# Tuning a nanobody against a Pseudomonas FimD/PapC C-terminal domain

The most distinctive residue of this site was a phenylalanine on a loop, beside a glycine-rich strand that led to a pair of aspartates. The target was a FimD/PapC C-terminal domain-containing protein from Pseudomonas, possibly just one domain of it, and the binder was a 119-residue nanobody. All structures, and every rise, fall or tie in affinity, were computed rather than measured.

Target sequence: MRAEFNTRIGVRALVTLLQPDGNPVPFGSSVERADGKGGSIVGDDGQVYLAGLPPTGDLAVRWGAGTRQACRARYQLPTNSGKTVSYVNAECQ

Starting nanobody: QVKLQESGGGLVQPGGSLRLSCASSVPVSIFYILGWYRQAPGKQRELVAGISAKGKTHYADSVKGRFTISRDDAKNTVFLQMNSLTTEDTAVYYCNAWLFTEDSPNEYWGQGTQVTVSS

Predicted starting complex, target first:
Amino acid sequence: MRAEFNTRIGVRALVTLLQPDGNPVPFGSSVERADGKGGSIVGDDGQVYLAGLPPTGDLAVRWGAGTRQACRARYQLPTNSGKTVSYVNAECQ
Amino acid sequence: QVKLQESGGGLVQPGGSLRLSCASSVPVSIFYILGWYRQAPGKQRELVAGISAKGKTHYADSVKGRFTISRDDAKNTVFLQMNSLTTEDTAVYYCNAWLFTEDSPNEYWGQGTQVTVSS
Repeated sequence: MRAEFNTRIGVRALVTLLQPDGNPVPFGSSVERADGKGGSIVGDDGQVYLAGLPPTGDLAVRWGAGTRQACRARYQLPTNSGKTVSYVNAECQ
Repeated sequence: QVKLQESGGGLVQPGGSLRLSCASSVPVSIFYILGWYRQAPGKQRELVAGISAKGKTHYADSVKGRFTISRDDAKNTVFLQMNSLTTEDTAVYYCNAWLFTEDSPNEYWGQGTQVTVSS
């Protein structure tokens, strides 16, 4: 019998965020999960580390105050990797 | 418990230099990303410089060529060397670090140090 109360099991992922023009999202961009369950930061080459992820979800990404300094990405994790970290790409528009 | 403490701010004339330090209560080598941000009055906080775990550095266009971020793992300290300062560099400067634990990314901020560039 597993503990069901307030327990959440999610997947770790390194998500590569690319803008529509093919350029990576800028280093230092803030990333918020649309479900409100955490944030992160974009590192090198558009990569953001996230933990506790459901299999699909949306990310709100921002590197400035303007509408052109933000984007939204949807990710989809592989079903059964056997790894502790999944590597996925997501277009951020 | 992770603590970051900035120092080295102050008043400097245009064209001058300052070196900011960010002392960490834990080894700086464990952070995924370390960075310096600044916030001028009435403006949003902006990234000034960052350094990744791989040692790759990143700079805002407004400071590129004038500022250098570095880290010293033996001293548990991140530095921002600031040269050729102008009044536009006046702001509170914050040290920021991200640590990835097995369950979550965690963000840490220092309390900030004031830099004032004025003749």

Numbering runs sequentially along each chain, without an antibody scheme. At the start, binder Ile33, Leu47 and His58 surrounded that phenylalanine, target Phe27. CDR2 faced target Asp44 and Asp45, while CDR3 covered the target's Gly39 to Ile41 strand and reached its Tyr49 and Arg12. Each set of mutations was made on the best nanobody so far, the working design, and compared with it.

## The far end of CDR3

The first design changed Asp103 to Thr and Pro105 to Val. The aspartate had only grazed target Arg12 and Ala51, and the proline had rested on target Ser40. Predicted affinity was higher, and both mutations entered the working design. Thr103 stayed peripheral, while Val105 touched target Tyr49 as well as Ser40. That extra nonpolar contact may have helped, though neither mutation was tested alone.

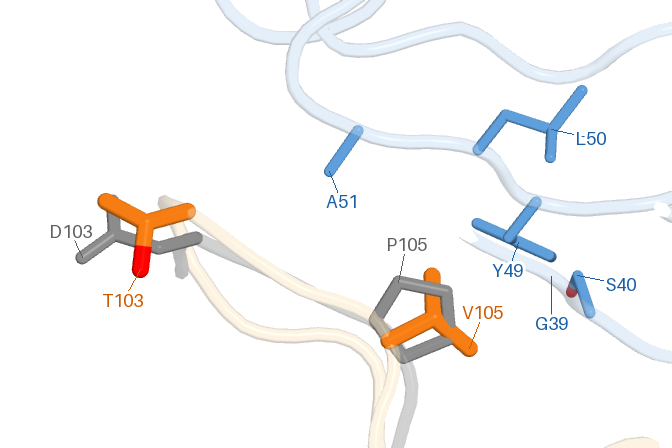
Pro105 to Val and Asp103 to Thr near target Ser40, Tyr49 and Ala51, with old side chains gray, new ones orange and target residues blue. Here and below, any dashes link polar atoms that lie close in one sampled model; only those that persist from model to model count as bonds in the text.

## CDR2 and the target's aspartates

Next came Lys56 to Asn, His58 to Tyr and Phe100 to Ile. Lys56 had lain against target Asp44 and formed a salt bridge with Asp45, His58 had touched target Phe27 and hydrogen-bonded to Asp44, and Phe100 had sat on target Tyr49. Predicted affinity came out much lower. The pose shifted, with Tyr58 against target Phe27 and Gly28, and Ile100 against Leu14 and Tyr49. Asn56 supplied a hydrogen bond to target Asp44, but losing the salt bridge and the histidine's bond may have loosened CDR2.

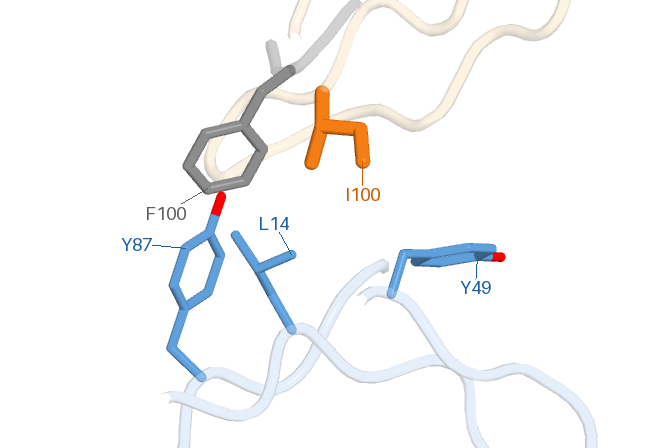
Phe100 to Ile near target Leu14, Tyr49 and Tyr87, with the old binder laid onto the new pose.

Ser52 to Ala, Lys54 to Ser and Ser104 to Asp followed. Ser52 had hydrogen-bonded to target Asp44, while Lys54 and Ser104 had merely brushed target Asp44 and Ala51, respectively. The result was lower predicted affinity. Ala52 lost its hydrogen bond, although Ser54 made one to the same aspartate and Asp104 paired with target Arg8. Such exposed polar contacts often gain little because they compete with water.

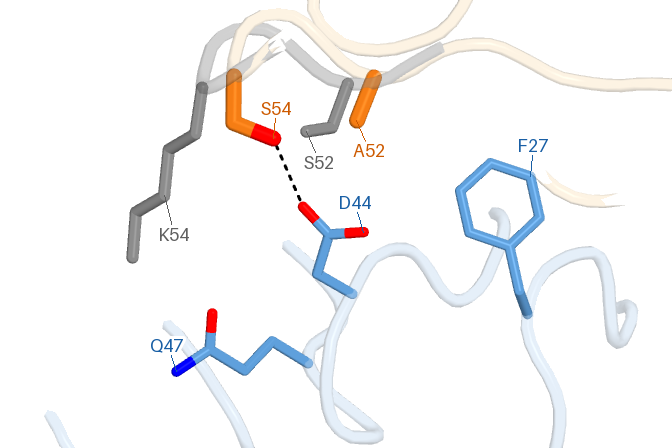
Ser52 to Ala and Lys54 to Ser near target Phe27, Asp44 and Gln47.

Another design combined Tyr32 to Arg, Lys54 to Phe and His58 to Arg. Tyr32 had been in faint contact with target Ile41, Lys54 had skimmed Asp44, and His58 had linked Phe27 and Asp44. Predicted affinity was far lower. Neither Arg32 nor Phe54 found a stable partner. Arg58 stayed on target Phe27 and bonded to its backbone, but left Asp44, and binder Leu47 came away from the ring. Weaker packing around that ring is one possible cause.

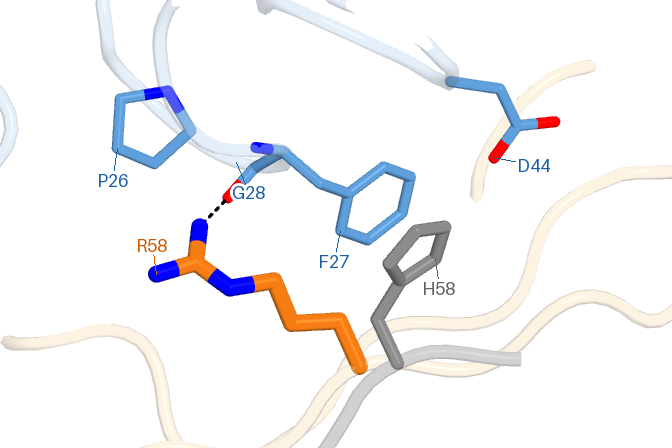
His58 to Arg near target Pro26, Phe27, Gly28 and Asp44.

## The strand around target Ile41

Ile33 to Val was paired with Phe100 to Val. The isoleucine had touched target Phe27, Ile41 and Gly43, and the phenylalanine had touched target Tyr49. Predicted affinity was essentially unchanged, so neither was kept. Val33 held Phe27 and Ile41 but released Gly43, and Val100 remained on Tyr49. Both smaller residues may have been tolerated, or their effects may have cancelled.

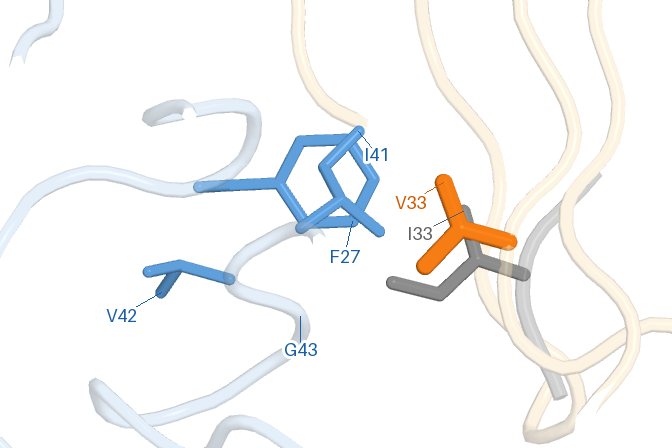
Ile33 to Val near target Phe27, Ile41, Val42 and Gly43.

Trp98 to Gln, made alone, replaced a ring that lay across target Ser40 and Ile41. This gave much lower predicted affinity. The glutamine hardly reached Ser40, the pose moved, and binder His58 lost its bond to target Asp44. A strand with so little side-chain bulk probably needs a broad, flat partner, which a flexible amide cannot provide.

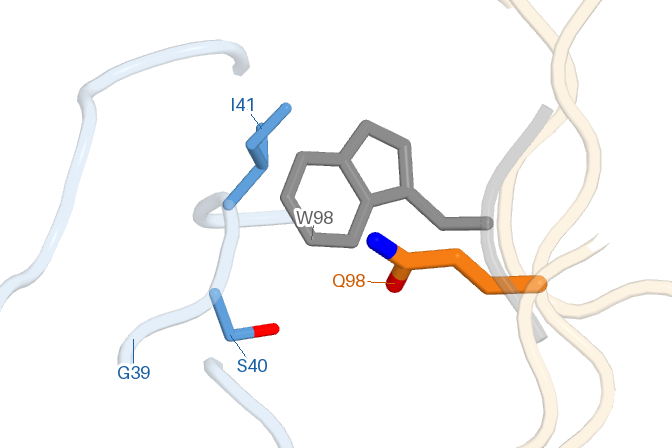
Trp98 to Gln near target Gly39, Ser40 and Ile41.

Tyr32 to Phe and His58 to Lys altered the light contact with target Ile41 and the link between target Phe27 and Asp44. The prediction showed about the same affinity, and the working design stood. Phe32 settled against target Ile41 and Tyr49, while Lys58 kept Phe27 without the hydrogen bond. Better packing at one position may have offset a loss at the other.

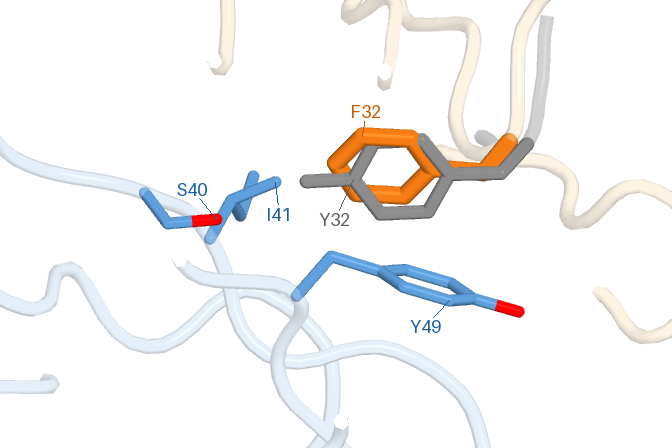
Tyr32 to Phe near target Ser40, Ile41 and Tyr49.

Ile33 to Val was then made by itself, again at the residue touching target Phe27, Ile41 and Gly43. Predicted affinity was higher, and Val33 was carried forward. It retained Phe27 and Ile41 and cleared Gly43, while binder Trp98 gained contact with target Gly39. Removing one methyl group probably let the surfaces seat more closely. This also suggested that Val100 had cancelled the benefit in the earlier pair.

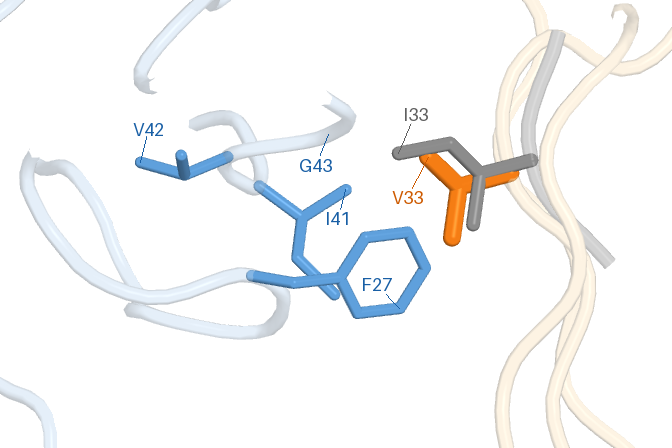
Ile33 to Val near target Phe27, Ile41, Val42 and Gly43.

The next design carried Ser52 to Thr, Trp98 to Gln and Phe100 to Leu. Ser52 had bonded to target Asp44, Trp98 had covered target Gly39 to Ile41, and Phe100 had by now been touching target Arg12, Tyr49 and Val85. Predicted affinity was much lower, and no reliable pose emerged from which to read contacts. Gln98 was the obvious suspect given its earlier result, though the others may have contributed.

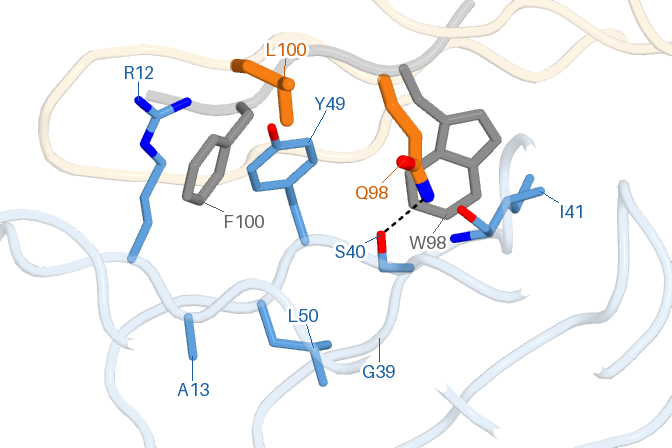
Trp98 to Gln and Phe100 to Leu, with target Arg12, Ser40, Ile41 and Tyr49 among the residues drawn.

Val33 to Leu revisited the side chain resting on target Phe27 and Ile41. Here predicted affinity was far lower. Leucine kept those partners and reached target Gly43, while binder Trp98 lost target Gly39, reversing the pattern seen with valine. The space seemed to suit a short, beta-branched residue, with longer ones propping the surfaces apart.

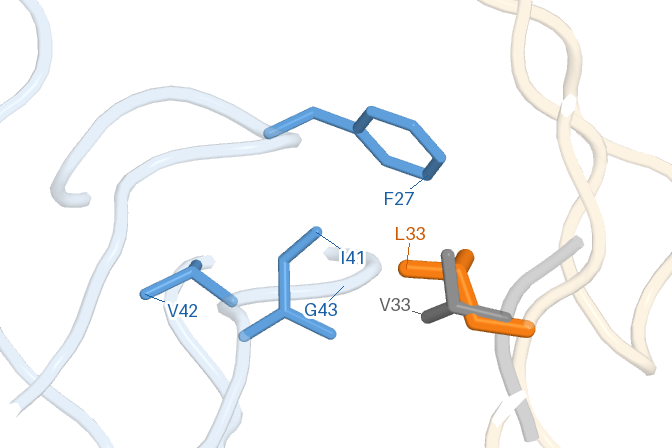
Val33 to Leu near target Phe27, Ile41, Val42 and Gly43.

## The patch around target Tyr49

Phe100 to Asp put a charge where the ring had met target Arg12, Tyr49 and Val85. The design had much lower predicted affinity. Asp100 formed a salt bridge with Arg12 and still touched Tyr49, but the pose shifted and binder Val105 slid from target Ser40 to Tyr49. The ion pair probably could not repay the cost of stripping water from a carboxylate in a largely nonpolar patch.

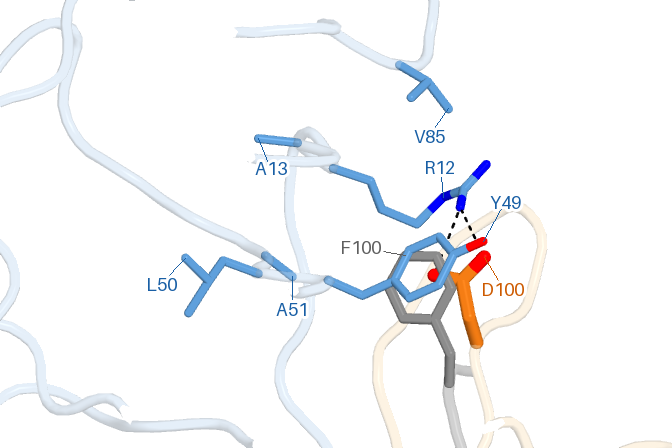
Phe100 to Asp near target Arg12, Tyr49 and Val85.

Tyr32 to Trp came with Phe100 to Ile. In the working design, Tyr32 had hydrogen-bonded to target Ser40 and leaned on Ile41 and Tyr49, while Phe100 had spanned target Arg12, Tyr49 and Val85. Predicted affinity was lower. Trp32 spread over target Leu14, Gly43, Gln47 and Tyr49 and bonded to the Ile41 backbone. Ile100 kept only target Tyr49, and binder Lys56 lost its salt bridge. Those losses may have outweighed the indole's new contacts.

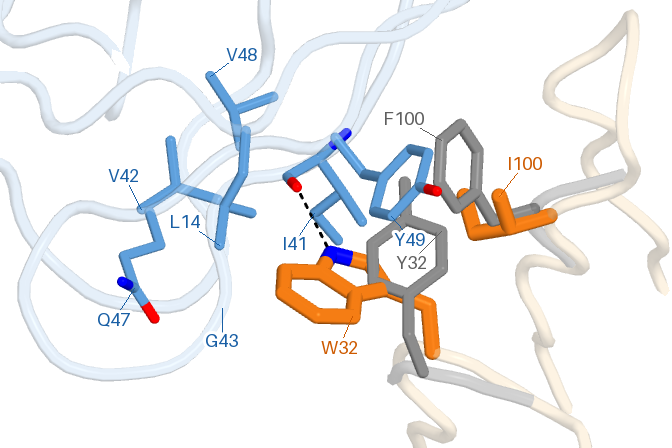
Tyr32 to Trp and Phe100 to Ile near target Leu14, Ile41, Gln47 and Tyr49.

Phe100 to Tyr added just a hydroxyl to the ring lying among target Arg12, Tyr49 and Val85. It left predicted affinity lower. Tyr100 kept Arg12 and Tyr49, lost Val85 and gained no hydrogen bond to the target, suggesting that a polar tip fitted poorly there.

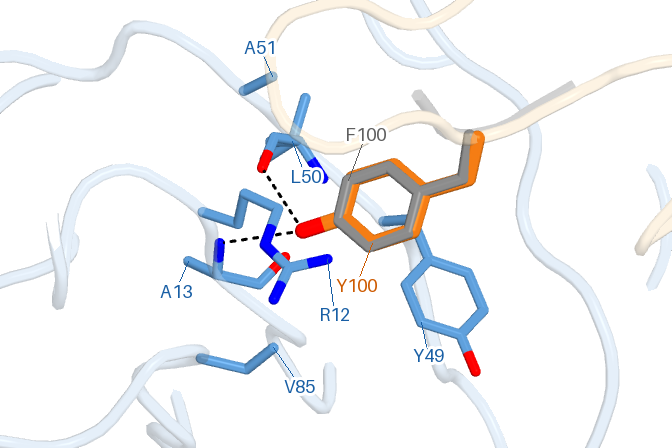
Phe100 to Tyr near target Arg12, Tyr49 and Val85.

## From target Phe27 across to Tyr49

Gly50 to Leu added a side chain where the binder had only skirted target Phe27. Lower predicted affinity followed. The leucine touched target Phe27, Gly28 and Ile41, but binder Lys56 lost both aspartates and Val105 left target Ser40. Filling this gap apparently displaced contacts elsewhere.

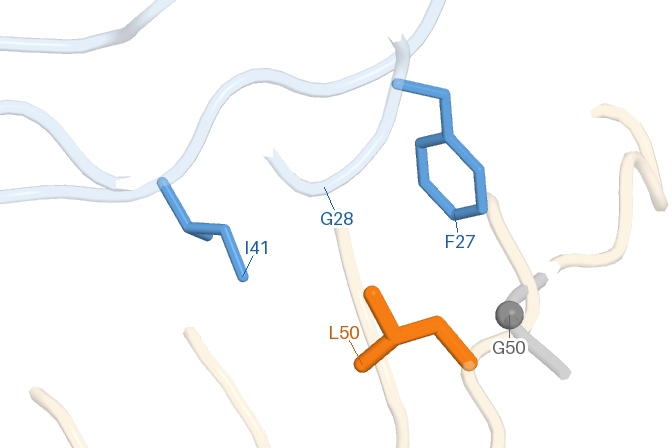
Gly50 to Leu near target Phe27, Gly28 and Ile41.

Tyr32 to Phe, Trp98 to Phe and Thr101 to Leu were tried together. Tyr32 had engaged target Ser40, Ile41 and Tyr49, Trp98 had covered target Gly39 to Ile41, and Thr101 had made a backbone hydrogen bond with target Arg12. Predicted affinity stayed about level, and none was adopted. Phe32 gave up the Ser40 bond and Phe98 gave up Gly39, but both rings kept their other partners, which may have been enough. Leu101 preserved the backbone bond.

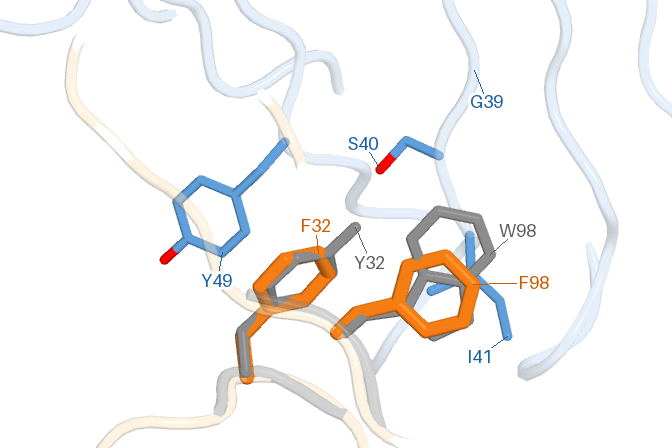
Tyr32 to Phe and Trp98 to Phe near target Gly39, Ser40, Ile41 and Tyr49.

Another combination was Tyr32 to Trp, Ser52 to Gly and Phe100 to Val. Tyr32 and Ser52 had hydrogen-bonded to target Ser40 and Asp44, respectively, and Phe100 had touched target Arg12, Tyr49 and Val85. Predicted affinity was higher, making this the working design. Trp32 repeated its earlier contacts, including the Ile41 backbone bond, and added target Val48. Gly52 made only glancing contact, Val100 kept only target Tyr49, and binder Lys56 again lost its salt bridge.

Since Trp32 with Ile100 had lowered predicted affinity, the tryptophan could not take the credit alone. The smaller residues at 52 and 100 may have let it sit deeper.

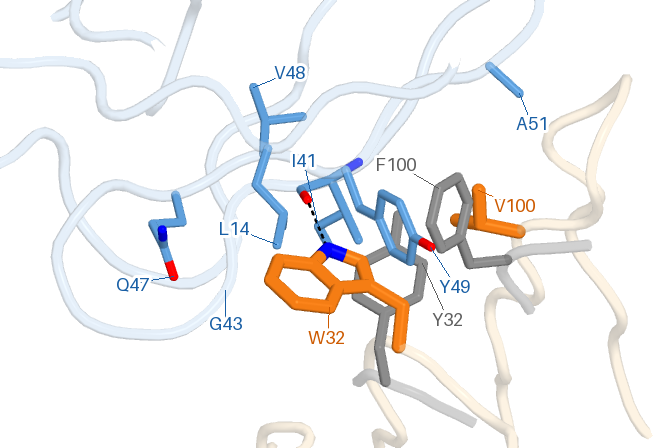
Tyr32 to Trp and Phe100 to Val near target Leu14, Ile41, Val48 and Tyr49.

Gly50 to Arg and Thr103 to Leu changed residues that had only brushed the target, at Phe27 and at Ala51 and Gly52, respectively. Predicted affinity was much lower. Arg50 pressed against target Phe27, Gly28 and Ile41 and bonded to the Gly28 backbone, while Leu103 remained peripheral. Binder Trp32 lost target Val48, Leu47 lost Phe27, and Lys56 lost Asp44. As with leucine, bulk at position 50 probably disturbed the surrounding fit.

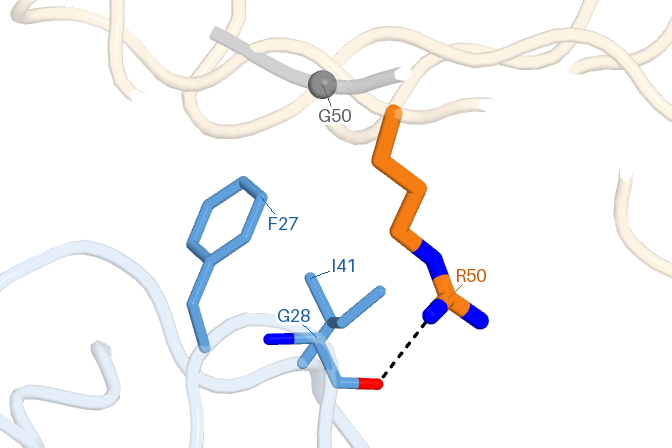
Gly50 to Arg near target Phe27, Gly28 and Ile41.

## The assembled interface

The best design overall carried Tyr32 to Trp, Ile33 to Val, Ser52 to Gly, Phe100 to Val, Asp103 to Thr and Pro105 to Val. Its predicted affinity was much higher than that of the starting nanobody, and its interface was modelled with confidence.

Final nanobody: QVKLQESGGGLVQPGGSLRLSCASSVPVSIFWVLGWYRQAPGKQRELVAGIGAKGKTHYADSVKGRFTISRDDAKNTVFLQMNSLTTEDTAVYYCNAWLVTETSVNEYWGQGTQVTVSS

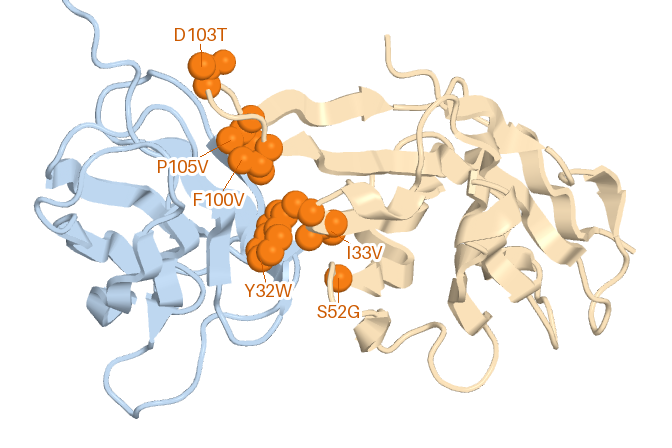
The final complex, with the target pale blue, the binder pale orange and side chains that differ from the start as orange spheres.

The predictions favored close, mostly nonpolar packing around target Phe27, Ile41 and Tyr49. Binder position 33 did best with valine, and position 98 with an aromatic ring over target Ser40 and Ile41. Tryptophan at binder position 32 reached from the target's Ile41 backbone to Leu14 and Tyr49, but paid off only alongside Gly52 and Val100. With Tyr32, phenylalanine looked the best choice at 100.

Around that core, the favored binder kept Leu47 and His58 on target Phe27, His58 and Lys56 at target Asp44, and Val105 against target Ser40, Leu50 and Ala51. The salt bridge to target Asp45 appeared dispensable. The predictions argued against bulk at binder position 50, leucine at 33, glutamine at 98, and a charged or hydroxyl-tipped side chain at 100, even where these added a contact.